# A nanobody against Bifidobacterium CTP synthase

The target, CTP synthase from Bifidobacterium, possibly a single domain of it: MSENGGESLARAVMIEAGFEVPQLQRVFVDPRNPREWYRVDFVWAFPGGYTVVAEYDGMAKYVNPTMTGRRTIQAVVNQQSERERKLYAWGVSKIVRIGYDDVVRRQPLIDKLDDAGIPRGV

The starting nanobody: QVQLVESGGGLVQAGGSLRLSCAASGFTSDNLVEYWYRQAPGKEREWVAAIQDPVSYARYADSVKGRFTISRDNAKNTVYLQMNSLKPEDTAVYYCNVIDFTPDDEMEEYWGQGTQVTVSA

Predicted structure:
């Protein structure tokens, strides 16, 4: 399953389960360095500043055009950890990682979003 | 044409308040991040506050936390900086800065002309 297909299926599960509709493809930026930013798949922003990000299948989202080299498994893990650290520093309260099994099985994704506190109208 | 117009600056006594406005026009993206910077005579330009629509989170420099509030009125396409408990060291030209993240992953940066804030002792 491609990442675009997984994102679309994840959104379909969210809609079917009655979760509040997320904002899509939003950008988070370093407040002191606007050249450092990440685009995320799903965002819920709640009153009081509670902000949840969800992303499908774990690969870091890069907007730096100089990132062209070959990656190892450890480099990918390090980049994802650094991405998440920055997102937390930039105002994100919770990050939900959505994997292939979460989308295919549906209930694990529902559980993760429930645990993150995303409202449902069911 | 993208335009940013700051207003609301002026002369105020220490302890007073001002509200700066930055009216934006000509943007085609909904992924905007708005900043306020300031520059005092003989100093480098420094970051003051940032806000991002529609996530609506706000961040502040340590020197202004608790005194300044950034906010956005989406209907007017305007960003505000409410400045309370002003001090002489807040005297500077204040600049509105907008970063537009286009759908093709380009980053475009725009600056206003600046508005003077002067805080007298």
């Amino acid at each position: 399953m491609s990442e675009n297909g997984g994102e679309s299926l994840a959104r379909a599960v969210m809609i079917e389960a009655g979760f509040e509709v997320p904002q899509l493809q939003r950008v988070f930026v370093d407040p002191r360095n606007p050249r450092e930013w990440y685009r995320v798949d799903f965002v819920w922003a709640f009153p009081g500043g509670y902000t949840v990000v969800a992303e499908y299948d774990g690969m870091a989202k890069y907007v730096n055009p100089t990132m062209t080299g070959r990656r190892t498994i450890q480099a990918v893990v390090n980049q994802q950890s650094e991405r998440e650290r920055k997102l937390y520093a930039w105002g994100v309260s919770k990050i939900v990682r959505i994997g292939y099994d979460d989308v295919v099985r549906r209930q694990p994704l529902i559980d993760k979003l429930d645990d993150a506190g995303i409202p449902r109208g069911v | 044409q993208v335009q940013l117009v700051e207003s609301g600056g002026g002369l105020v006594q220490a302890g007073g308040s001002l509200r700066l406005s930055c009216a934006a026009s000509g943007f085609t993206s909904d992924n905007l991040v708005e900043y306020w910077y300031r520059q005092a005579p003989g100093k480098e330009r420094e970051w003051v506050a940032a806000i991002q629509d529609p996530v609506s989170y706000a961040r502040y420099a340590d020197s202004v936390k608790g005194r300044f509030t950034i906010s956005r009125d989406n209907a007017k396409n305007t960003v505000y900086l409410q400045m309370n408990s002003l001090k002489p060291e807040d005297t500077a030209v204040y600049y509105c800065n907008v970063i537009d993240f286009t759908p093709d992953d380009e980053m475009e940066e725009y600056w206003g002309q600046g508005t003077q804030v002067t805080v007298s002792a």

The site centres on a target strand around Arg26 to Val29, the loop carrying Pro31 and Pro34, and the following strand with Trp37 and Arg39. Nearby lie Ala45 to Pro47 and a helix ending at Trp90.

All structures and binding changes here are a computational model's predictions, not observations. Mutations are always in the nanobody, and both chains are numbered sequentially, without an antibody numbering scheme.

## CDR3 and its partners along the target's strands

The first step combines Tyr57Phe with Phe101Leu, and predicted binding is sharply reduced. In the starting design, Tyr57 in CDR2 rests on the target's Phe28 and Trp90, and Phe101 in CDR3 on its Val27 and Trp37. The variant cannot be placed reliably, so the lost hydroxyl and the lost ring cannot be judged separately. Both mutations are dropped.

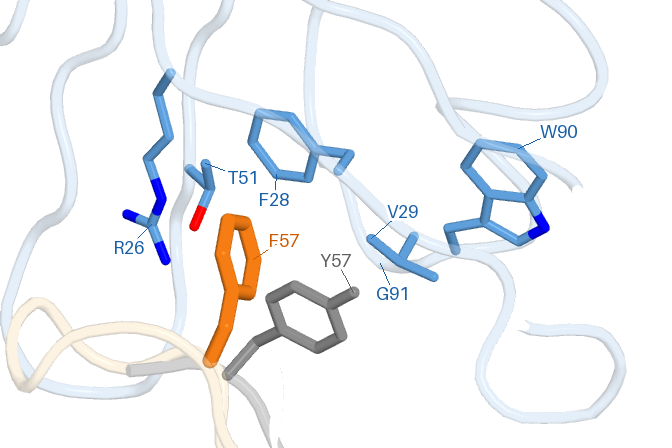
Tyr57Phe near the target's Phe28 and Trp90, with the old side chain gray, the new one orange and target residues blue. Throughout, dashed lines are the polar contacts of just the one model drawn; some don't hold up in repeat predictions, and the text doesn't count them.

Asn31Tyr with Phe101Met comes out far behind in the prediction. Asn31 in CDR1 normally hydrogen-bonds to the target backbone at Gln25 and Val27, which a bulky tyrosine would probably struggle to copy, while methionine gives up the ring at 101. No dependable pose emerges to test either idea, and the starting design stays the running best.

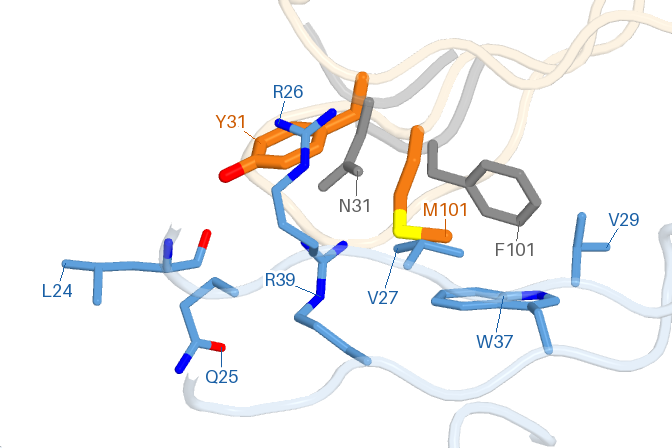
Asn31Tyr and Phe101Met, overlaid on the earlier design's pose, near the target's Gln25, Val27 and Trp37.

With Phe101Tyr alone, the modelled interaction gets stronger. The ring keeps the target's Val27 and Trp37, adds Val29, and gains a hydrogen bond to the backbone of Pro34. The new hydroxyl probably anchors a ring that already suits this hydrophobic patch. Although the nanobody's Pro54 loses touch with target Gln23, this becomes the running best.

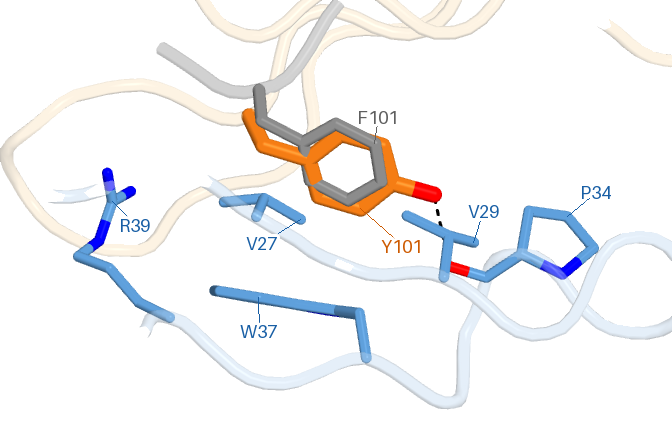
Phe101Tyr among the target's Val27, Val29, Pro34 and Trp37.

Val55Ile together with Met107Gln is predicted to weaken binding. Ile55 in CDR2 reaches the target's Phe28, where valine had no steady contact. In CDR3, Met107 lay against the target's Pro34, Arg35 and Trp37; glutamine keeps Trp37 and hydrogen-bonds to the Pro34 backbone. The nanobody's Ala50 also leaves target Pro31. Lost nonpolar contact may outweigh the gains, but the cause is not isolated and neither mutation is kept.

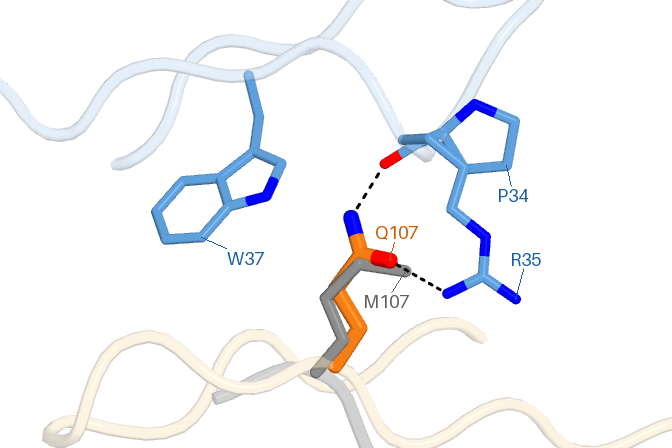
Met107Gln beside the target's Pro34, Arg35 and Trp37.

Ile99Phe leaves predicted binding essentially unchanged. Either CDR3 side chain lies against the target's Pro34. Elsewhere the nanobody's Glu109 gains a salt bridge to target Arg35, while its Met107 loses Pro34 and Trp37 and its Ala50 loses Pro31. These shifts may cancel, and Ile99 stays.

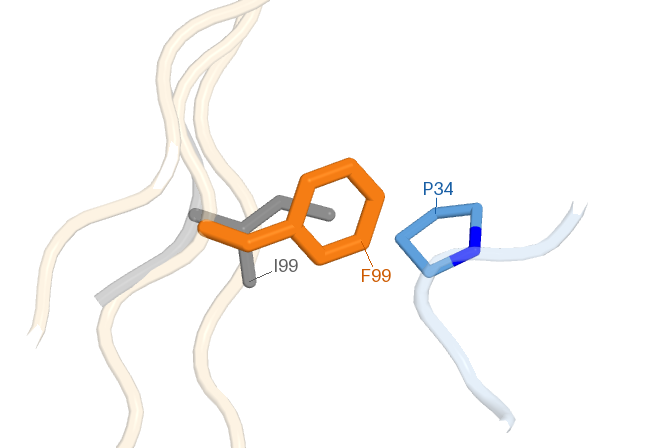
Ile99Phe next to the target's Pro34.

For Asn31Lys with Asp105Ser, the predicted effect is strongly negative. The pair replaces the amide that bonds to the target strand and the CDR3 carboxylate that pairs with target Arg39. It also makes the nanobody more positive near the target's arginines, a plausible penalty, though the pose is too uncertain to show it. Both are discarded.

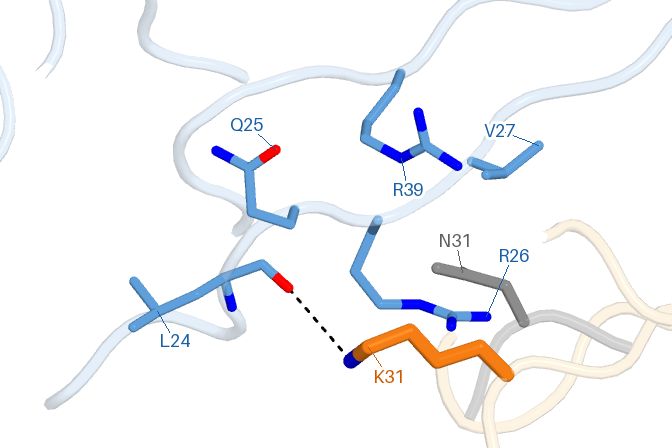
Asn31Lys near the target's Gln25, Arg26 and Val27.

## CDR2, from Arg26 to Trp90

Pro54Lys with Ser56Leu comes out ahead in the prediction. In the running best, Pro54 touches the target's Ala45 and Ser56 only grazes its Gly49. Now Leu56 takes over Ala45, while Lys54 lies along target Arg26 and makes a backbone hydrogen bond to Gln23. Removing proline frees a backbone NH and leucine adds nonpolar surface, so either could help. Both are carried forward.

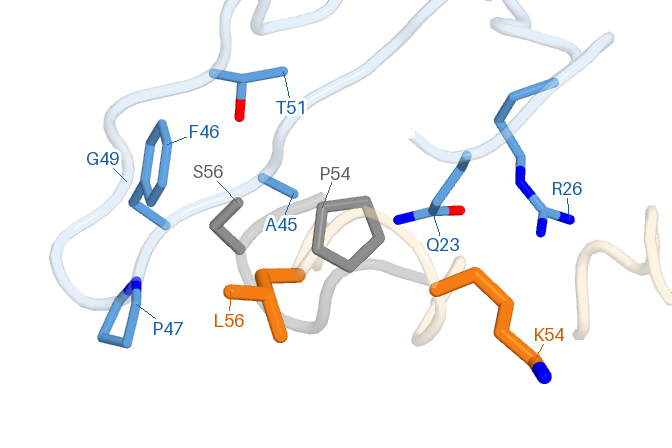
Pro54Lys and Ser56Leu with the target's Gln23, Arg26, Ala45 and Gly49.

The next step pairs Val55Ile with Tyr57Gln, and predicted binding is improved. Ile55 keeps the contacts with target Arg26 and Phe28 that valine makes by this stage. Tyr57 rested against the target's Pro31, Trp90 and Gly91, whereas glutamine hydrogen-bonds to the backbone of the latter two. The nanobody's Arg59 gains a bond to the Trp90 backbone too, and its Leu56 reaches target Pro47. The helix end seems to suit polar partners, though the credit cannot be divided. This is the new running best.

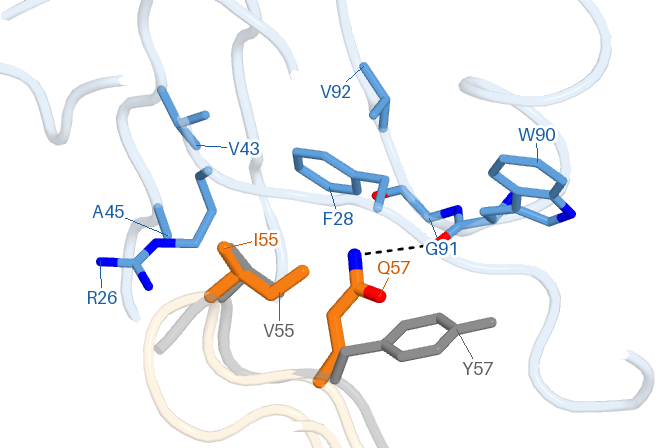
Val55Ile and Tyr57Gln with the target's Arg26, Phe28, Trp90 and Gly91.

## The Pro31 to Pro34 loop and its flanks

Arg59Tyr with Tyr101Thr makes the modelled interaction much weaker. Tyr59 in CDR2 preserves arginine's contacts with the target's Pro31 and Trp90 but loses the bond to the Ala89 backbone. Thr101 retains only target Val27, apparently too short to reach Val29, Trp37 or Pro34. The nanobody's Leu56 also slips off target Ala45 and Phe46. The pair is set aside.

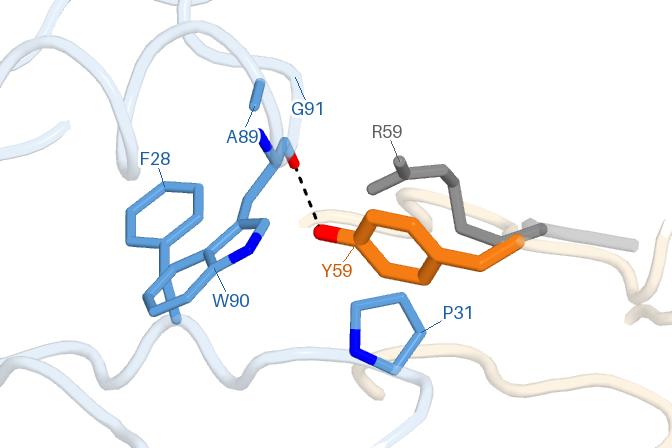
Arg59Tyr near the target's Pro31, Ala89 and Trp90.

Asp30Gln with Tyr101His is predicted to weaken binding greatly. In CDR1, Gln30 gains a hydrogen bond to the target's Leu24 backbone but gives up aspartate's salt bridge to Arg26. His101 still touches the target's Val27, Val29 and Trp37, without the bond to Pro34. Either lost polar link could matter, as could Leu56 again leaving its target patch. The running best stands.

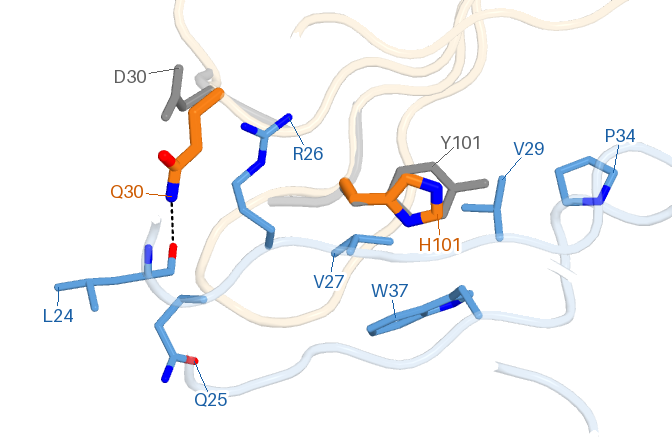
Tyr101His and Asp30Gln with the target's Leu24, Arg26, Val27, Val29, Pro34 and Trp37.

Ile99Leu with Tyr101Leu falls far behind in the prediction and is dropped. Leu99 touches the target's Pro34 as isoleucine did. Leu101 keeps target Val27 and Trp37 but loses Val29 and the Pro34 hydrogen bond, and the nanobody's Asn31 loses its bonds to target Arg26 and Val27. The contacts point toward position 101, where hydrophobicity alone seems unable to replace tyrosine.

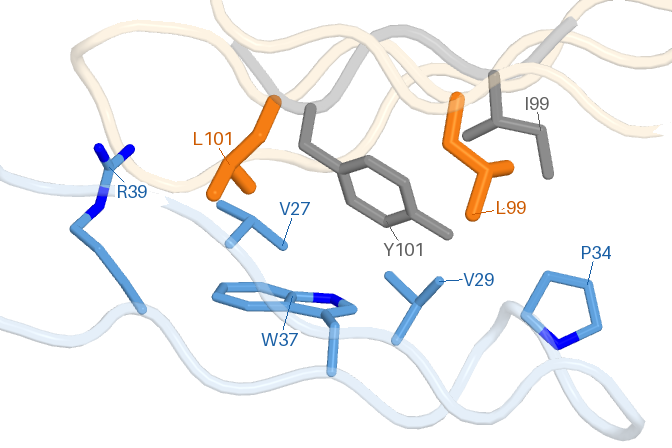
Tyr101Leu and Ile99Leu near the target's Val27, Val29, Pro34 and Trp37.

The predicted effect of Pro103Asp with Met107Gln is about neutral. Position 103 in CDR3 only brushes the target's Arg39, before and after. Gln107 exchanges methionine's contacts with target Pro34 and Arg35 for a hydrogen bond to the Pro34 backbone, so glutamine appears tolerable in this setting. Neither mutation is adopted.

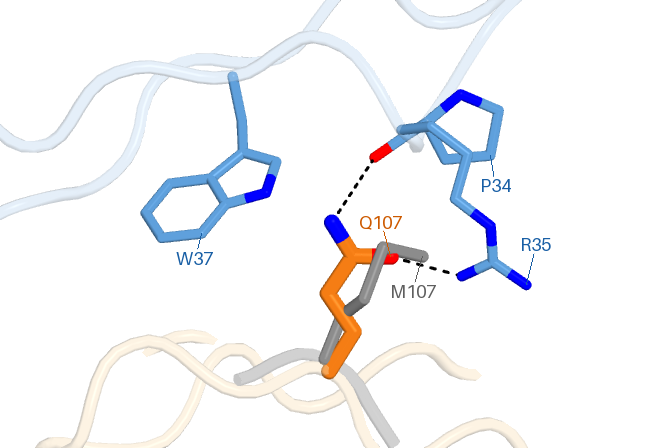
Met107Gln alongside the target's Pro34, Arg35 and Trp37.

With Tyr35His and Leu56Ile, predicted binding is more or less unchanged. Tyr35 in CDR1 covers the target's Pro31 and Pro34, while the smaller histidine just skims Pro31. Ile56 holds target Ala45 and Phe46 but not Pro47, and the nanobody's Gln57 loses its bond to target Gly91. The contacts do not explain why these losses cost so little. The running best is retained.

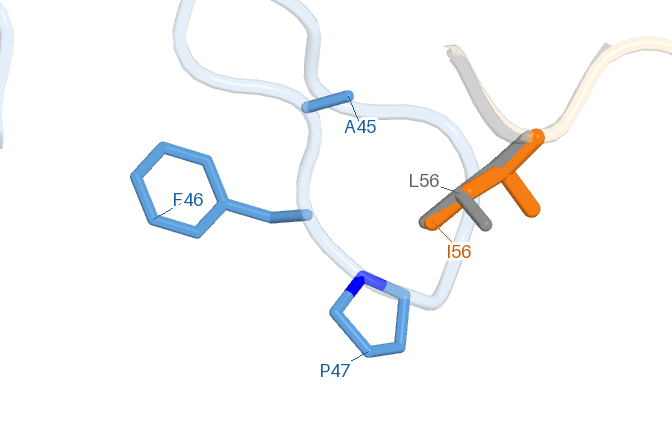
Leu56Ile beside the target's Ala45, Phe46 and Pro47.

## CDR3 around Trp37 and Arg39

Asp100Val with Pro103Asp is predicted to strengthen binding. Position 100 has no steady target contact with either side chain, and Asp103 remains only marginally near the target's Arg39. The nanobody's Tyr35 gains a hydrogen bond to the target's Pro31 backbone, while its Trp47 loses Pro31 and its Gln57 loses the Gly91 bond. These contacts offer no clear explanation, and the effect may act through the shape of CDR3. Both mutations join the running best.

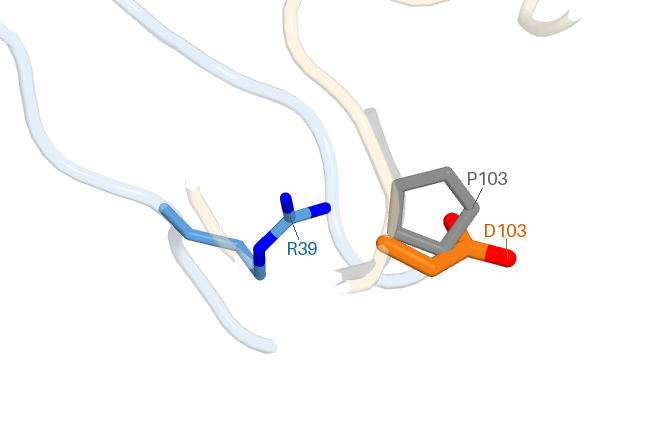
Pro103Asp near the target's Arg39.

With Val33Ala and Tyr101Trp, predicted binding is heavily reduced. Alanine in CDR1 all but loses valine's contact with target Val29. Trp101 covers the target's Val27, Val29 and Trp37 but makes no bond to Pro34, and the salt bridge from the nanobody's Asp30 to target Arg26 disappears. A larger ring seems not to compensate, though the alanine may share the blame. Neither is kept.

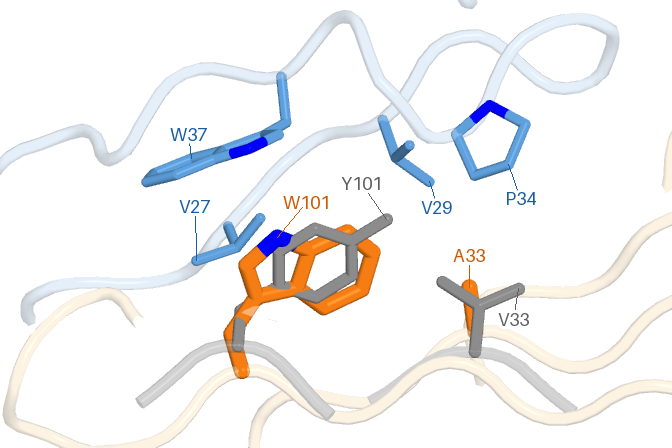
Tyr101Trp and Val33Ala with the target's Val27, Val29, Pro34 and Trp37.

## The interface as a whole

The best design carries Pro54Lys, Val55Ile, Ser56Leu, Tyr57Gln, Asp100Val, Phe101Tyr and Pro103Asp. It comes out far ahead of the start in the prediction, with a confidently modelled interface.

Its sequence: QVQLVESGGGLVQAGGSLRLSCAASGFTSDNLVEYWYRQAPGKEREWVAAIQDKILQARYADSVKGRFTISRDNAKNTVYLQMNSLKPEDTAVYYCNVIVYTDDDEMEEYWGQGTQVTVSA

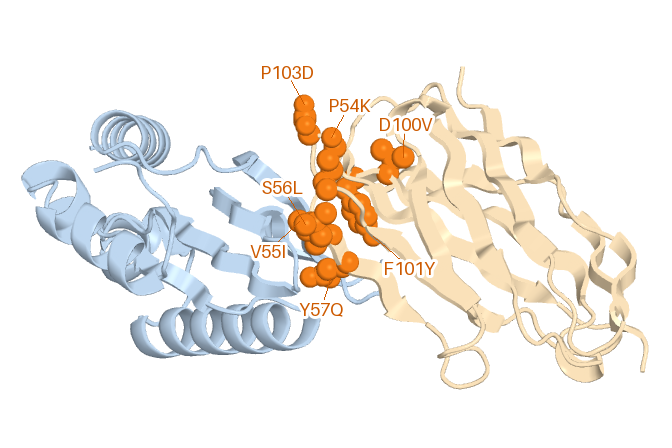
The final complex, with the target pale blue, the nanobody pale orange and side chains that differ from the start as orange spheres.

The predictions favor tyrosine at nanobody position 101, its ring against the target's Val27, Val29 and Trp37 and its hydroxyl within reach of the Pro34 backbone. This is the only gain traced to a single mutation. They also favor keeping the nanobody's Asn31 on the target strand's backbone, and its acidic Asp30 and Asp105 opposite target Arg26 and Arg39.

In CDR2, the preferred combination has lysine at 54, aliphatic side chains at 55 and 56 against the target's Phe28 and Ala45 to Pro47, and hydrogen-bond donors at 57 and 59 facing its Trp90 backbone. Nanobody positions 35, 99 and 107 look more forgiving, and Val100 with Asp103 is favored for unclear reasons.

The predictions argue against replacing Tyr101, even with another aromatic, and against removing Asn31, Arg59 or the salt bridges, or shrinking Val33. Each of those changes was tried alongside another, so its individual cost remains an inference.